Side-chain edits in a minibinder against a tetratricopeptide repeat protein

The target was a tetratricopeptide repeat protein from Oscillatoriophycideae: MAACNNAETLAPNDLNIKDSRGLVRALTGDNKGAIEDFQAFIQGTNNREAEERRQSWINDLENNQNPFTSEELDKLKKESESN

The starting design was a 65-residue minibinder: SLSPKEKEEISKLGIAILEKMAGQPPASGSKITLMAIKMIEASQIKSPKELIEFFKKELEKVEAS

Modelled complex:
């Protein structure tokens, strides 16, 4: 039964890793990888505000725009504290 | 802009930092996000060489904790 071990549960930190890896991928120009990570975060989160923020980031990245202005990072810090 | 080699190195360092932090106690989720923001902020003001050194130093701090 070797195939079922890695798909059975998601650790709470897996979502934080997706979110933060997506941020790192965006800063290094890997927009496709960042979008994949943010989409995975959206599927696993129960926070609608966080979901909507990542959808906005995905839209910016798809248009080769940097979503991480000083204002956006401040909002992300507040979201991090609320969760 | 970053060269492909610099992008790969920075990505590996950043992911290593975040994975080390994720293995810490349950309160580490907020720390993971705040570290990622710190990395993005540094990327906006540091040269590629300075950014790589910044990430190396942050990884050393996390490994020492």
């Amino acid at each position: 039964m070797a195939a079922c071990n890695n798909a059975e549960t998601l650790a709470p930190n897996d979502l934080n890793i997706k979110d933060s890896r997506g941020l790192v991928r965006a800063l290094t120009g890997d927009n496709k990888g960042a979008i994949e990570d943010f989409q995975a975060f959206i599927q696993g989160t129960n926070n609608r505000e966080a979901e909507e923020r990542r959808q906005s980031w995905i839209n910016d990245l798809e248009n080769n725009q940097n979503p991480f202005t000083s204002e956006e990072l401040d909002k992300l810090k507040k979201e991090s504290e609320s969760n | 802009s970053l060269s492909p080699k610099e992008k790969e190195e920075i990505s590996k360092l950043g992911i290593a930092i975040l994975e080390k932090m994720a293995g810490q106690p349950p309160a580490s989720g907020s720390k993971i996000t705040l570290m990622a923001i710190k990395m993005i902020e540094a990327s906006q003001i540091k040269s590629p060489k300075e950014l790589i050194e910044f990430f190396k130093k942050e990884l050393e701090k996390v490994e020492a904790s």

The site was mostly helical, spanning target residues Asn16 to Thr28 and Leu73 to Ser80, along with Arg54 and loop residues including Asn13 and Phe68. All structures and binding outcomes were computed, not measured. Each round edited the best design so far, called the template.

Round 1 changed binder Ser30, in helix 2, to Ala. The starting design could not be placed reliably on the target, so the serine's contacts were unknown. The edit greatly raised predicted affinity and was kept. Ala30 only grazed target Ser80, so the gain may reflect alanine's stronger preference for a helix more than any direct contact.

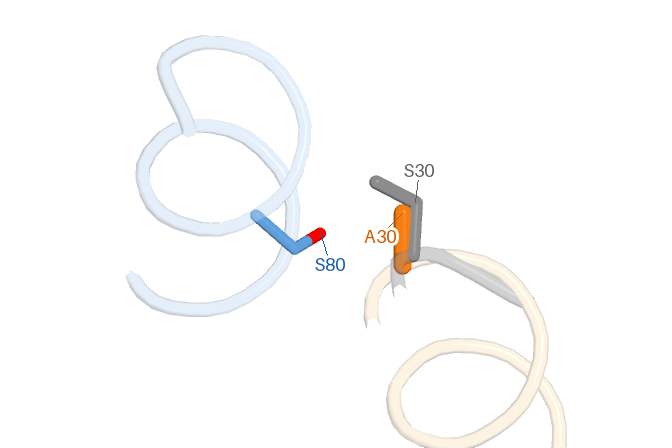
Binder Ser30 to Ala near target Ser80, with the old side chain gray, the new one orange and the target's residues blue. Throughout, dashed lines are the polar contacts of just the one model drawn; the text goes by what most predictions agree on, which may be fewer bonds.

Round 2 changed Thr33 to Lys in helix 2, where the threonine lay against target Leu76 and Ser80. The variant was predicted to be a stronger binder and became the template. Lys33 formed salt bridges with target Asp19 and Glu79, a hydrogen bond to Asn16 and a backbone hydrogen bond with Ser20, while retaining contact with Leu76. Reaching the acidic residues probably outweighed the like charge of nearby target Arg54.

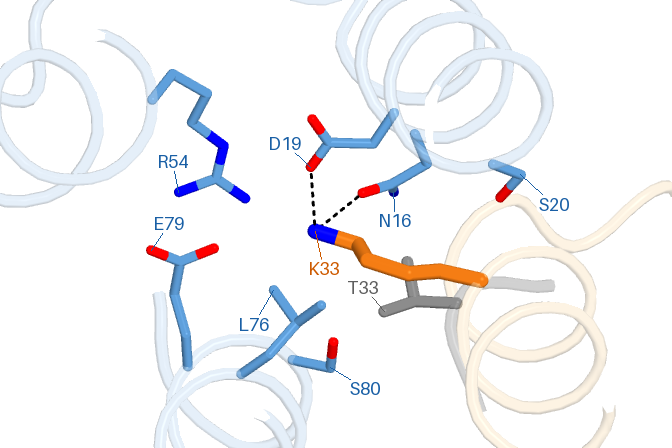
Binder Thr33 to Lys among target Asn16, Asp19, Ser20, Arg54, Leu76 and Glu79.

Round 3 changed Gln44 to Val in helix 2. The glutamine had hydrogen-bonded to the backbone of target Phe68. Modelled binding got worse, and the edit was dropped. Valine, which has no side-chain amide, made no lasting contact. A new contact between binder Ile40 and target Leu27 apparently did not make up for the lost bond.

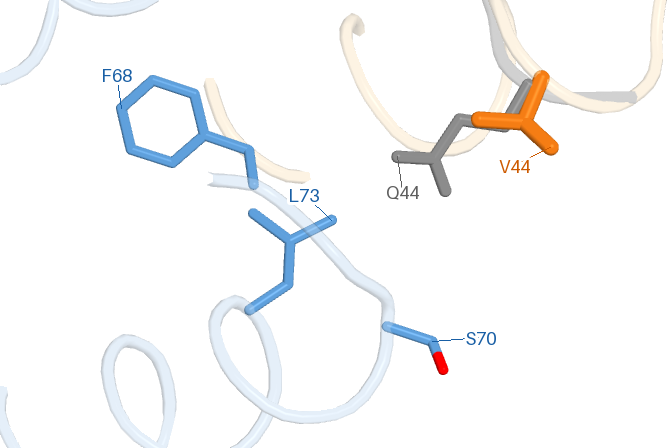
Binder Gln44 to Val near target Phe68, Ser70 and Leu73.

Round 4 changed Leu34 to Gly in helix 2, where the leucine brushed target Lys77 and Ser80. Relative to the template, predicted affinity fell, and Leu34 stayed. Gly34 did not engage the target. With so little contact to lose, the likelier cost was glycine's tendency to loosen a helix.

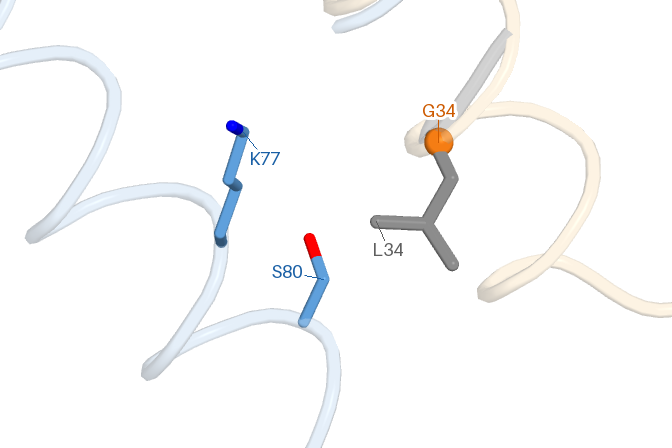
Binder Leu34 to Gly beside target Lys77 and Ser80.

Round 5 changed Ser47 to Arg, at a binder loop position with no persistent contact. The variant was computed to be about as effective a binder, and the template was unchanged. Arg47 also found no partner, which probably explains why the added charge mattered little.

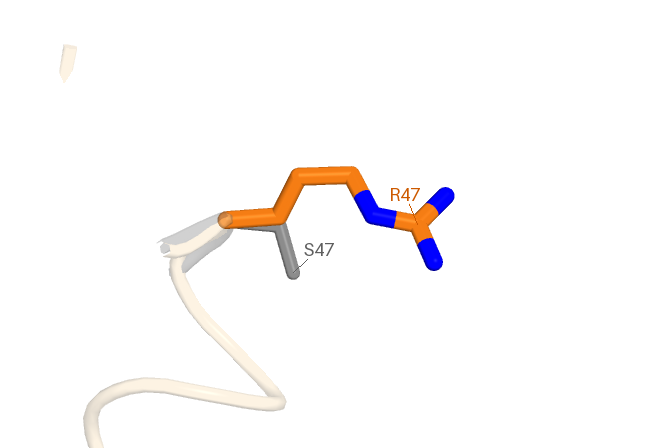
Binder Ser47 to Arg, with no target residue close enough to draw.

Round 6 changed Gly29 to Ala and Lys33 to Glu, both in helix 2. Gly29 had made a backbone hydrogen bond with target Asn13, and Lys33 had paired with Asp19 and Glu79. Predicted binding got much worse, and neither edit was kept. The binder shifted, with Glu33 bridging to target Arg53 and Arg54 and Ala29 just reaching Asn47. Binder Ala36 left target Ser20 and Leu23. Charge reversal beside the acidic residues was a plausible cause, although the edits were not tested separately.

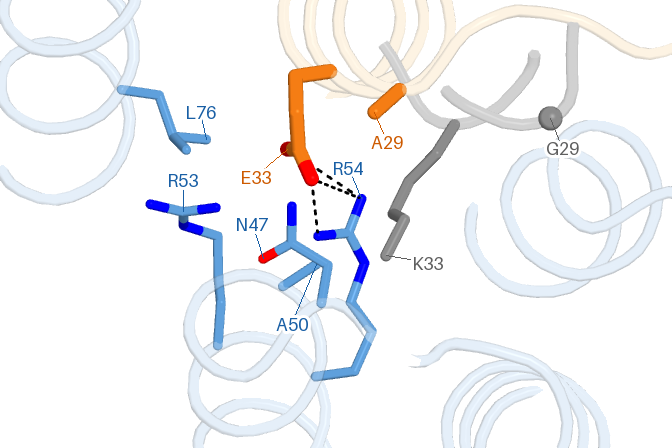
Binder Gly29 to Ala and Lys33 to Glu near target Asn47, Arg53 and Arg54, with the old binder laid onto the new pose.

Round 7 changed Gly29 to Leu, again replacing the residue bonded to target Asn13. This lowered predicted affinity, so the glycine remained. Leu29 rested against target Pro12, Asn13 and Asn16 without that hydrogen bond, and binder Lys33 lost its packing with Asn16 and Leu76 and its bond with Ser20. The added bulk seemed to disturb the lysine's fit.

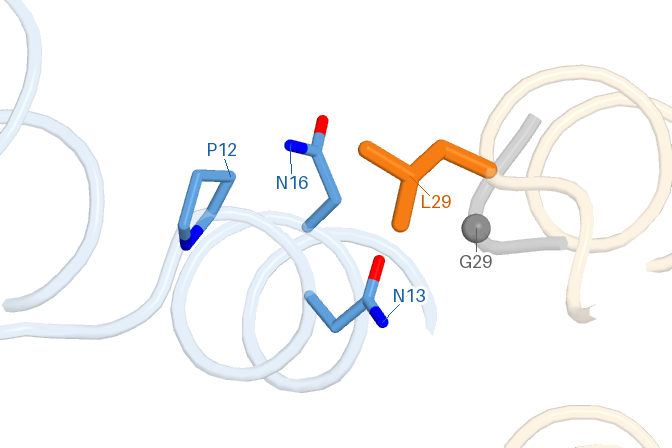
Binder Gly29 to Leu beside target Pro12, Asn13 and Asn16.

Round 8 changed Met39 to Phe in helix 2, where the methionine lightly touched target Val24 and Leu27. The variant was predicted to bind about equally well and was not adopted. Phe39 settled against Val24, but this probably peripheral contact brought no clear benefit.

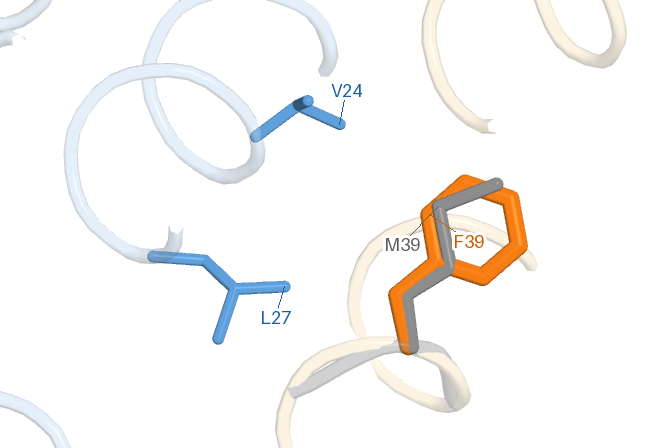
Binder Met39 to Phe near target Val24 and Leu27.

Round 9 changed Gly23 to Ala in helix 1 and Ile40 to Val in helix 2. Gly23 had no regular partner, whereas Ile40 sat against target Leu23, Phe68 and Leu73. Modelled binding got better, and both edits entered the template. Val40 exchanged Phe68 for Leu27, which binder Ser43 no longer contacted, and Ala23 stayed off the target. Valine may have fitted the hydrophobic patch better, or alanine may have steadied helix 1; neither could be credited alone.

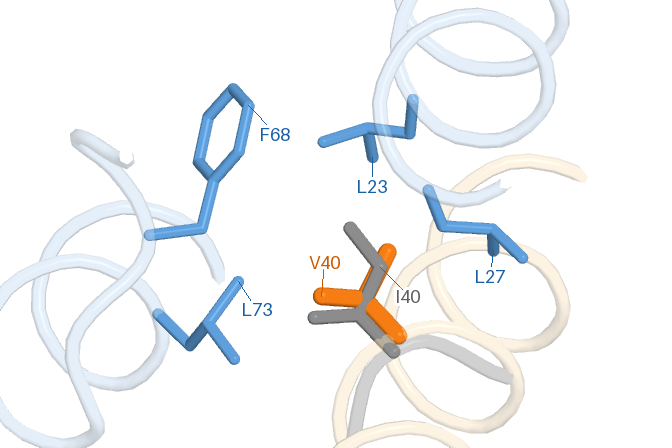
Binder Ile40 to Val among target Leu23, Leu27, Phe68 and Leu73.

Round 10 changed Lys7 to Leu in helix 1, where the lysine leaned on target Thr28. Predicted affinity stayed near baseline, and Lys7 was retained. Leu7 made the same contact, suggesting that it depended on the side chain's carbon atoms and not its charge. Added contacts from binder Leu18 to target Val24 and binder Ser43 to target Leu27 made no evident difference.

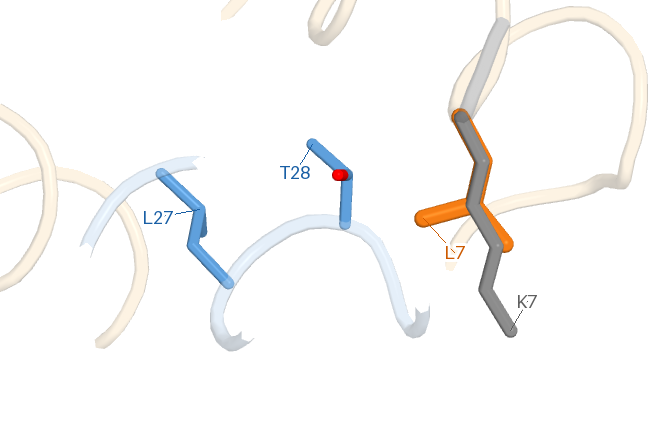
Binder Lys7 to Leu beside target Leu27 and Thr28.

Round 11 changed Ala16 to Gly, at a helix 1 position outside the interface. The variant was a similarly effective binder in the predictions and was not carried forward. Gly16 likewise did not engage the target, and any cost to the helix was apparently small.

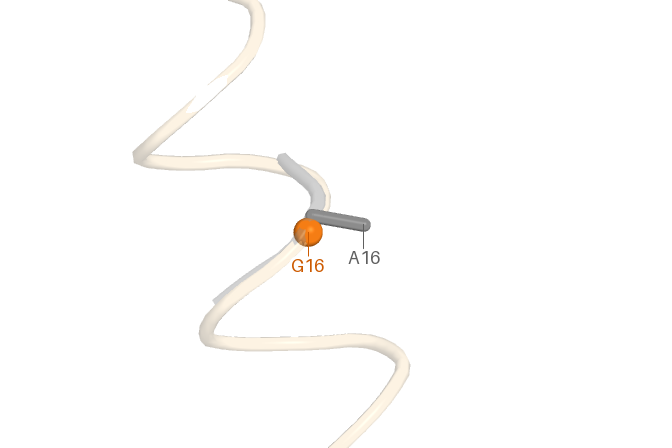
Binder Ala16 to Gly, with no target residue close enough to draw.

Round 12 changed Leu18 to Arg in helix 1. The leucine had rested against target Ser20. Computed binding got much worse, and the edit was discarded. Arg18 found no stable partner, and binder Lys7, Ile10 and Ser11 all lost contact with target Thr28. A long, charged side chain probably could not occupy the leucine's place, unseating helix 1.

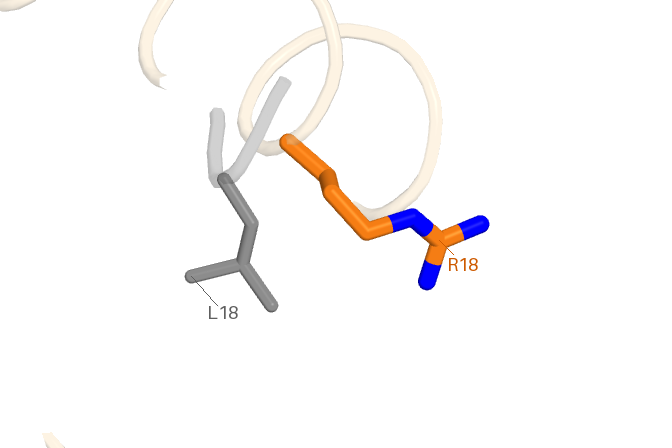
Binder Leu18 to Arg, with the old binder laid onto the new pose and no target residue close enough to draw.

Round 13 changed Glu19 to Arg and Ala23 to Ser in helix 1, where neither original residue held a contact. The pair sharply lowered predicted affinity and was dropped. The new residues held none either, while binder Lys7 lost target Thr28 and binder Ser43 regained Leu27. These small changes did not explain so large a loss, and neither edit was isolated.

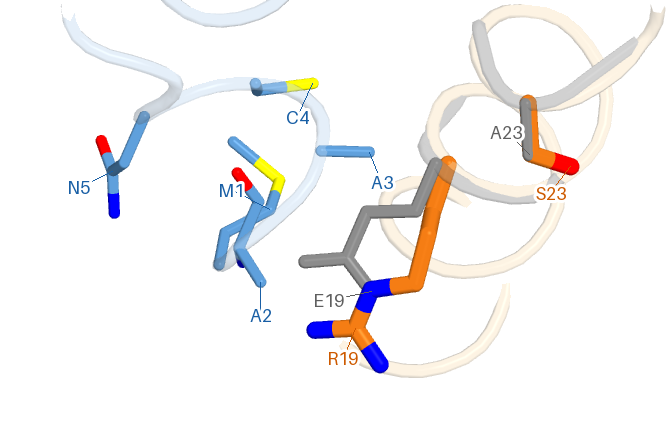
Binder Glu19 to Arg and Ala23 to Ser, with target Met1 through Asn5.

Round 14 changed Ala22 to Phe in helix 1, where the alanine just reached target Leu10. The variant was predicted to be a far weaker binder, so Ala22 stayed. The binder could no longer be positioned with confidence, leaving its contacts unknown. The ring may have been too large for the available space.

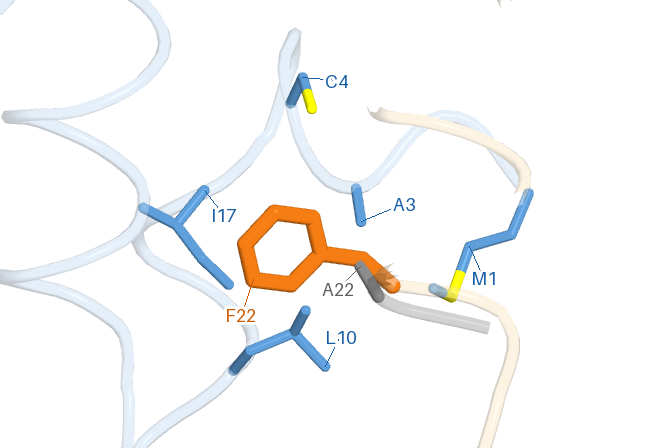
Binder Ala22 to Phe near target Cys4, Leu10 and Ile17, with the variant laid onto the earlier design's pose.

Round 15 changed Ile15 to Tyr and Leu18 to Asp in helix 1. Ile15 had lain against target Arg21 and Val24, and Leu18 against Ser20. Predicted binding got far worse, and the template stood. Neither replacement held a contact, binder Lys7 and Ile10 left target Thr28, and binder Lys33 lost its hydrogen bond to Asn16. As in round 12, a charge at position 18 may have disrupted a nonpolar face, though the tyrosine could also have been responsible.

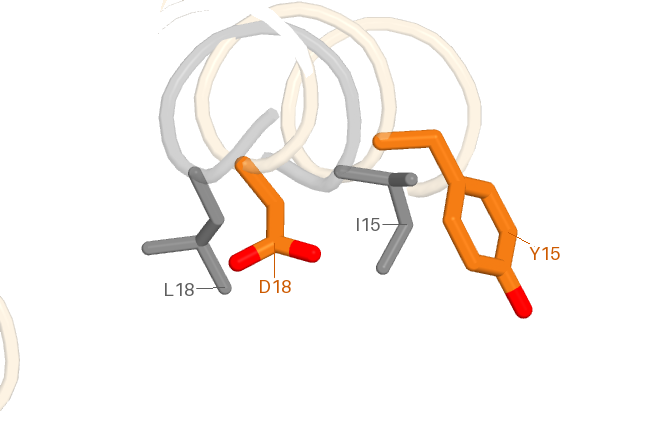
Binder Ile15 to Tyr and Leu18 to Asp, with the old binder laid onto the new pose and no target residue close enough to draw.

Round 16 changed Ala23 to Phe in helix 1, where the alanine had no consistent target partner. The edit lowered predicted affinity and was not kept. Phe23 gained no partner, although binder Leu34 now lay against target Ser80. The contacts did not explain the decline.

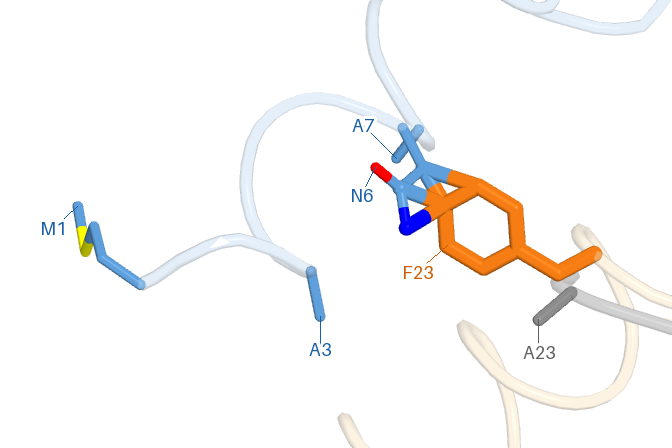
Binder Ala23 to Phe, with target Met1, Ala3, Asn6 and Ala7.

The best design was the round 9 template, carrying Ser30 to Ala, Thr33 to Lys, Gly23 to Ala and Ile40 to Val. It had a confidently modelled interface and was predicted to bind far better than the start: SLSPKEKEEISKLGIAILEKMAAQPPASGAKIKLMAIKMVEASQIKSPKELIEFFKKELEKVEAS

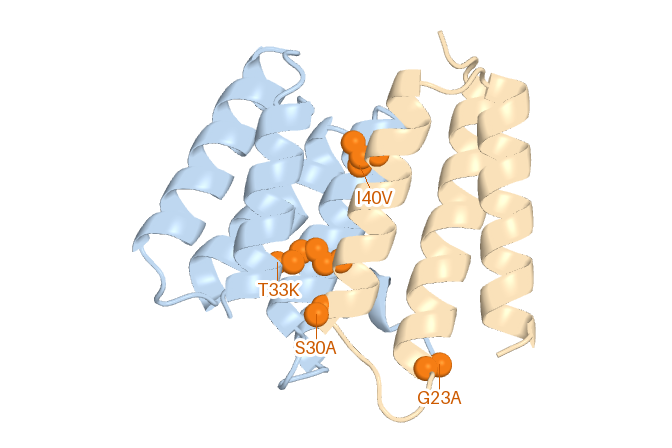
The whole final complex, with the target pale blue, the binder pale orange and side chains that differ from the start as orange spheres.

Overall, the predictions favored a binder that met this target with two helices. On helix 2, they favored lysine at 33 to reach target Asp19 and Glu79, glutamine at 44 to bond with the Phe68 backbone, and glycine at 29 beside Asn13. Nonpolar Ala36, Ile37 and Val40 covered target Leu23, Leu27, Leu73 and Leu76, while binder Glu41 paired with target Lys77. Ala30 and Leu34 were preferred, probably as helix formers. On helix 1, aliphatic Ile15 and Leu18 met target Ser20, Arg21 and Val24, and binder positions 7, 10 and 11 gathered around Thr28, with lysine or leucine serving at 7. The predictions disfavored bulk at binder positions 22, 23 and 29, charge at 18, glycine at 34 and valine at 44. Glutamate at 33, tyrosine at 15, and arginine at 19 with serine at 23 were also suspect, but only on the evidence of paired edits.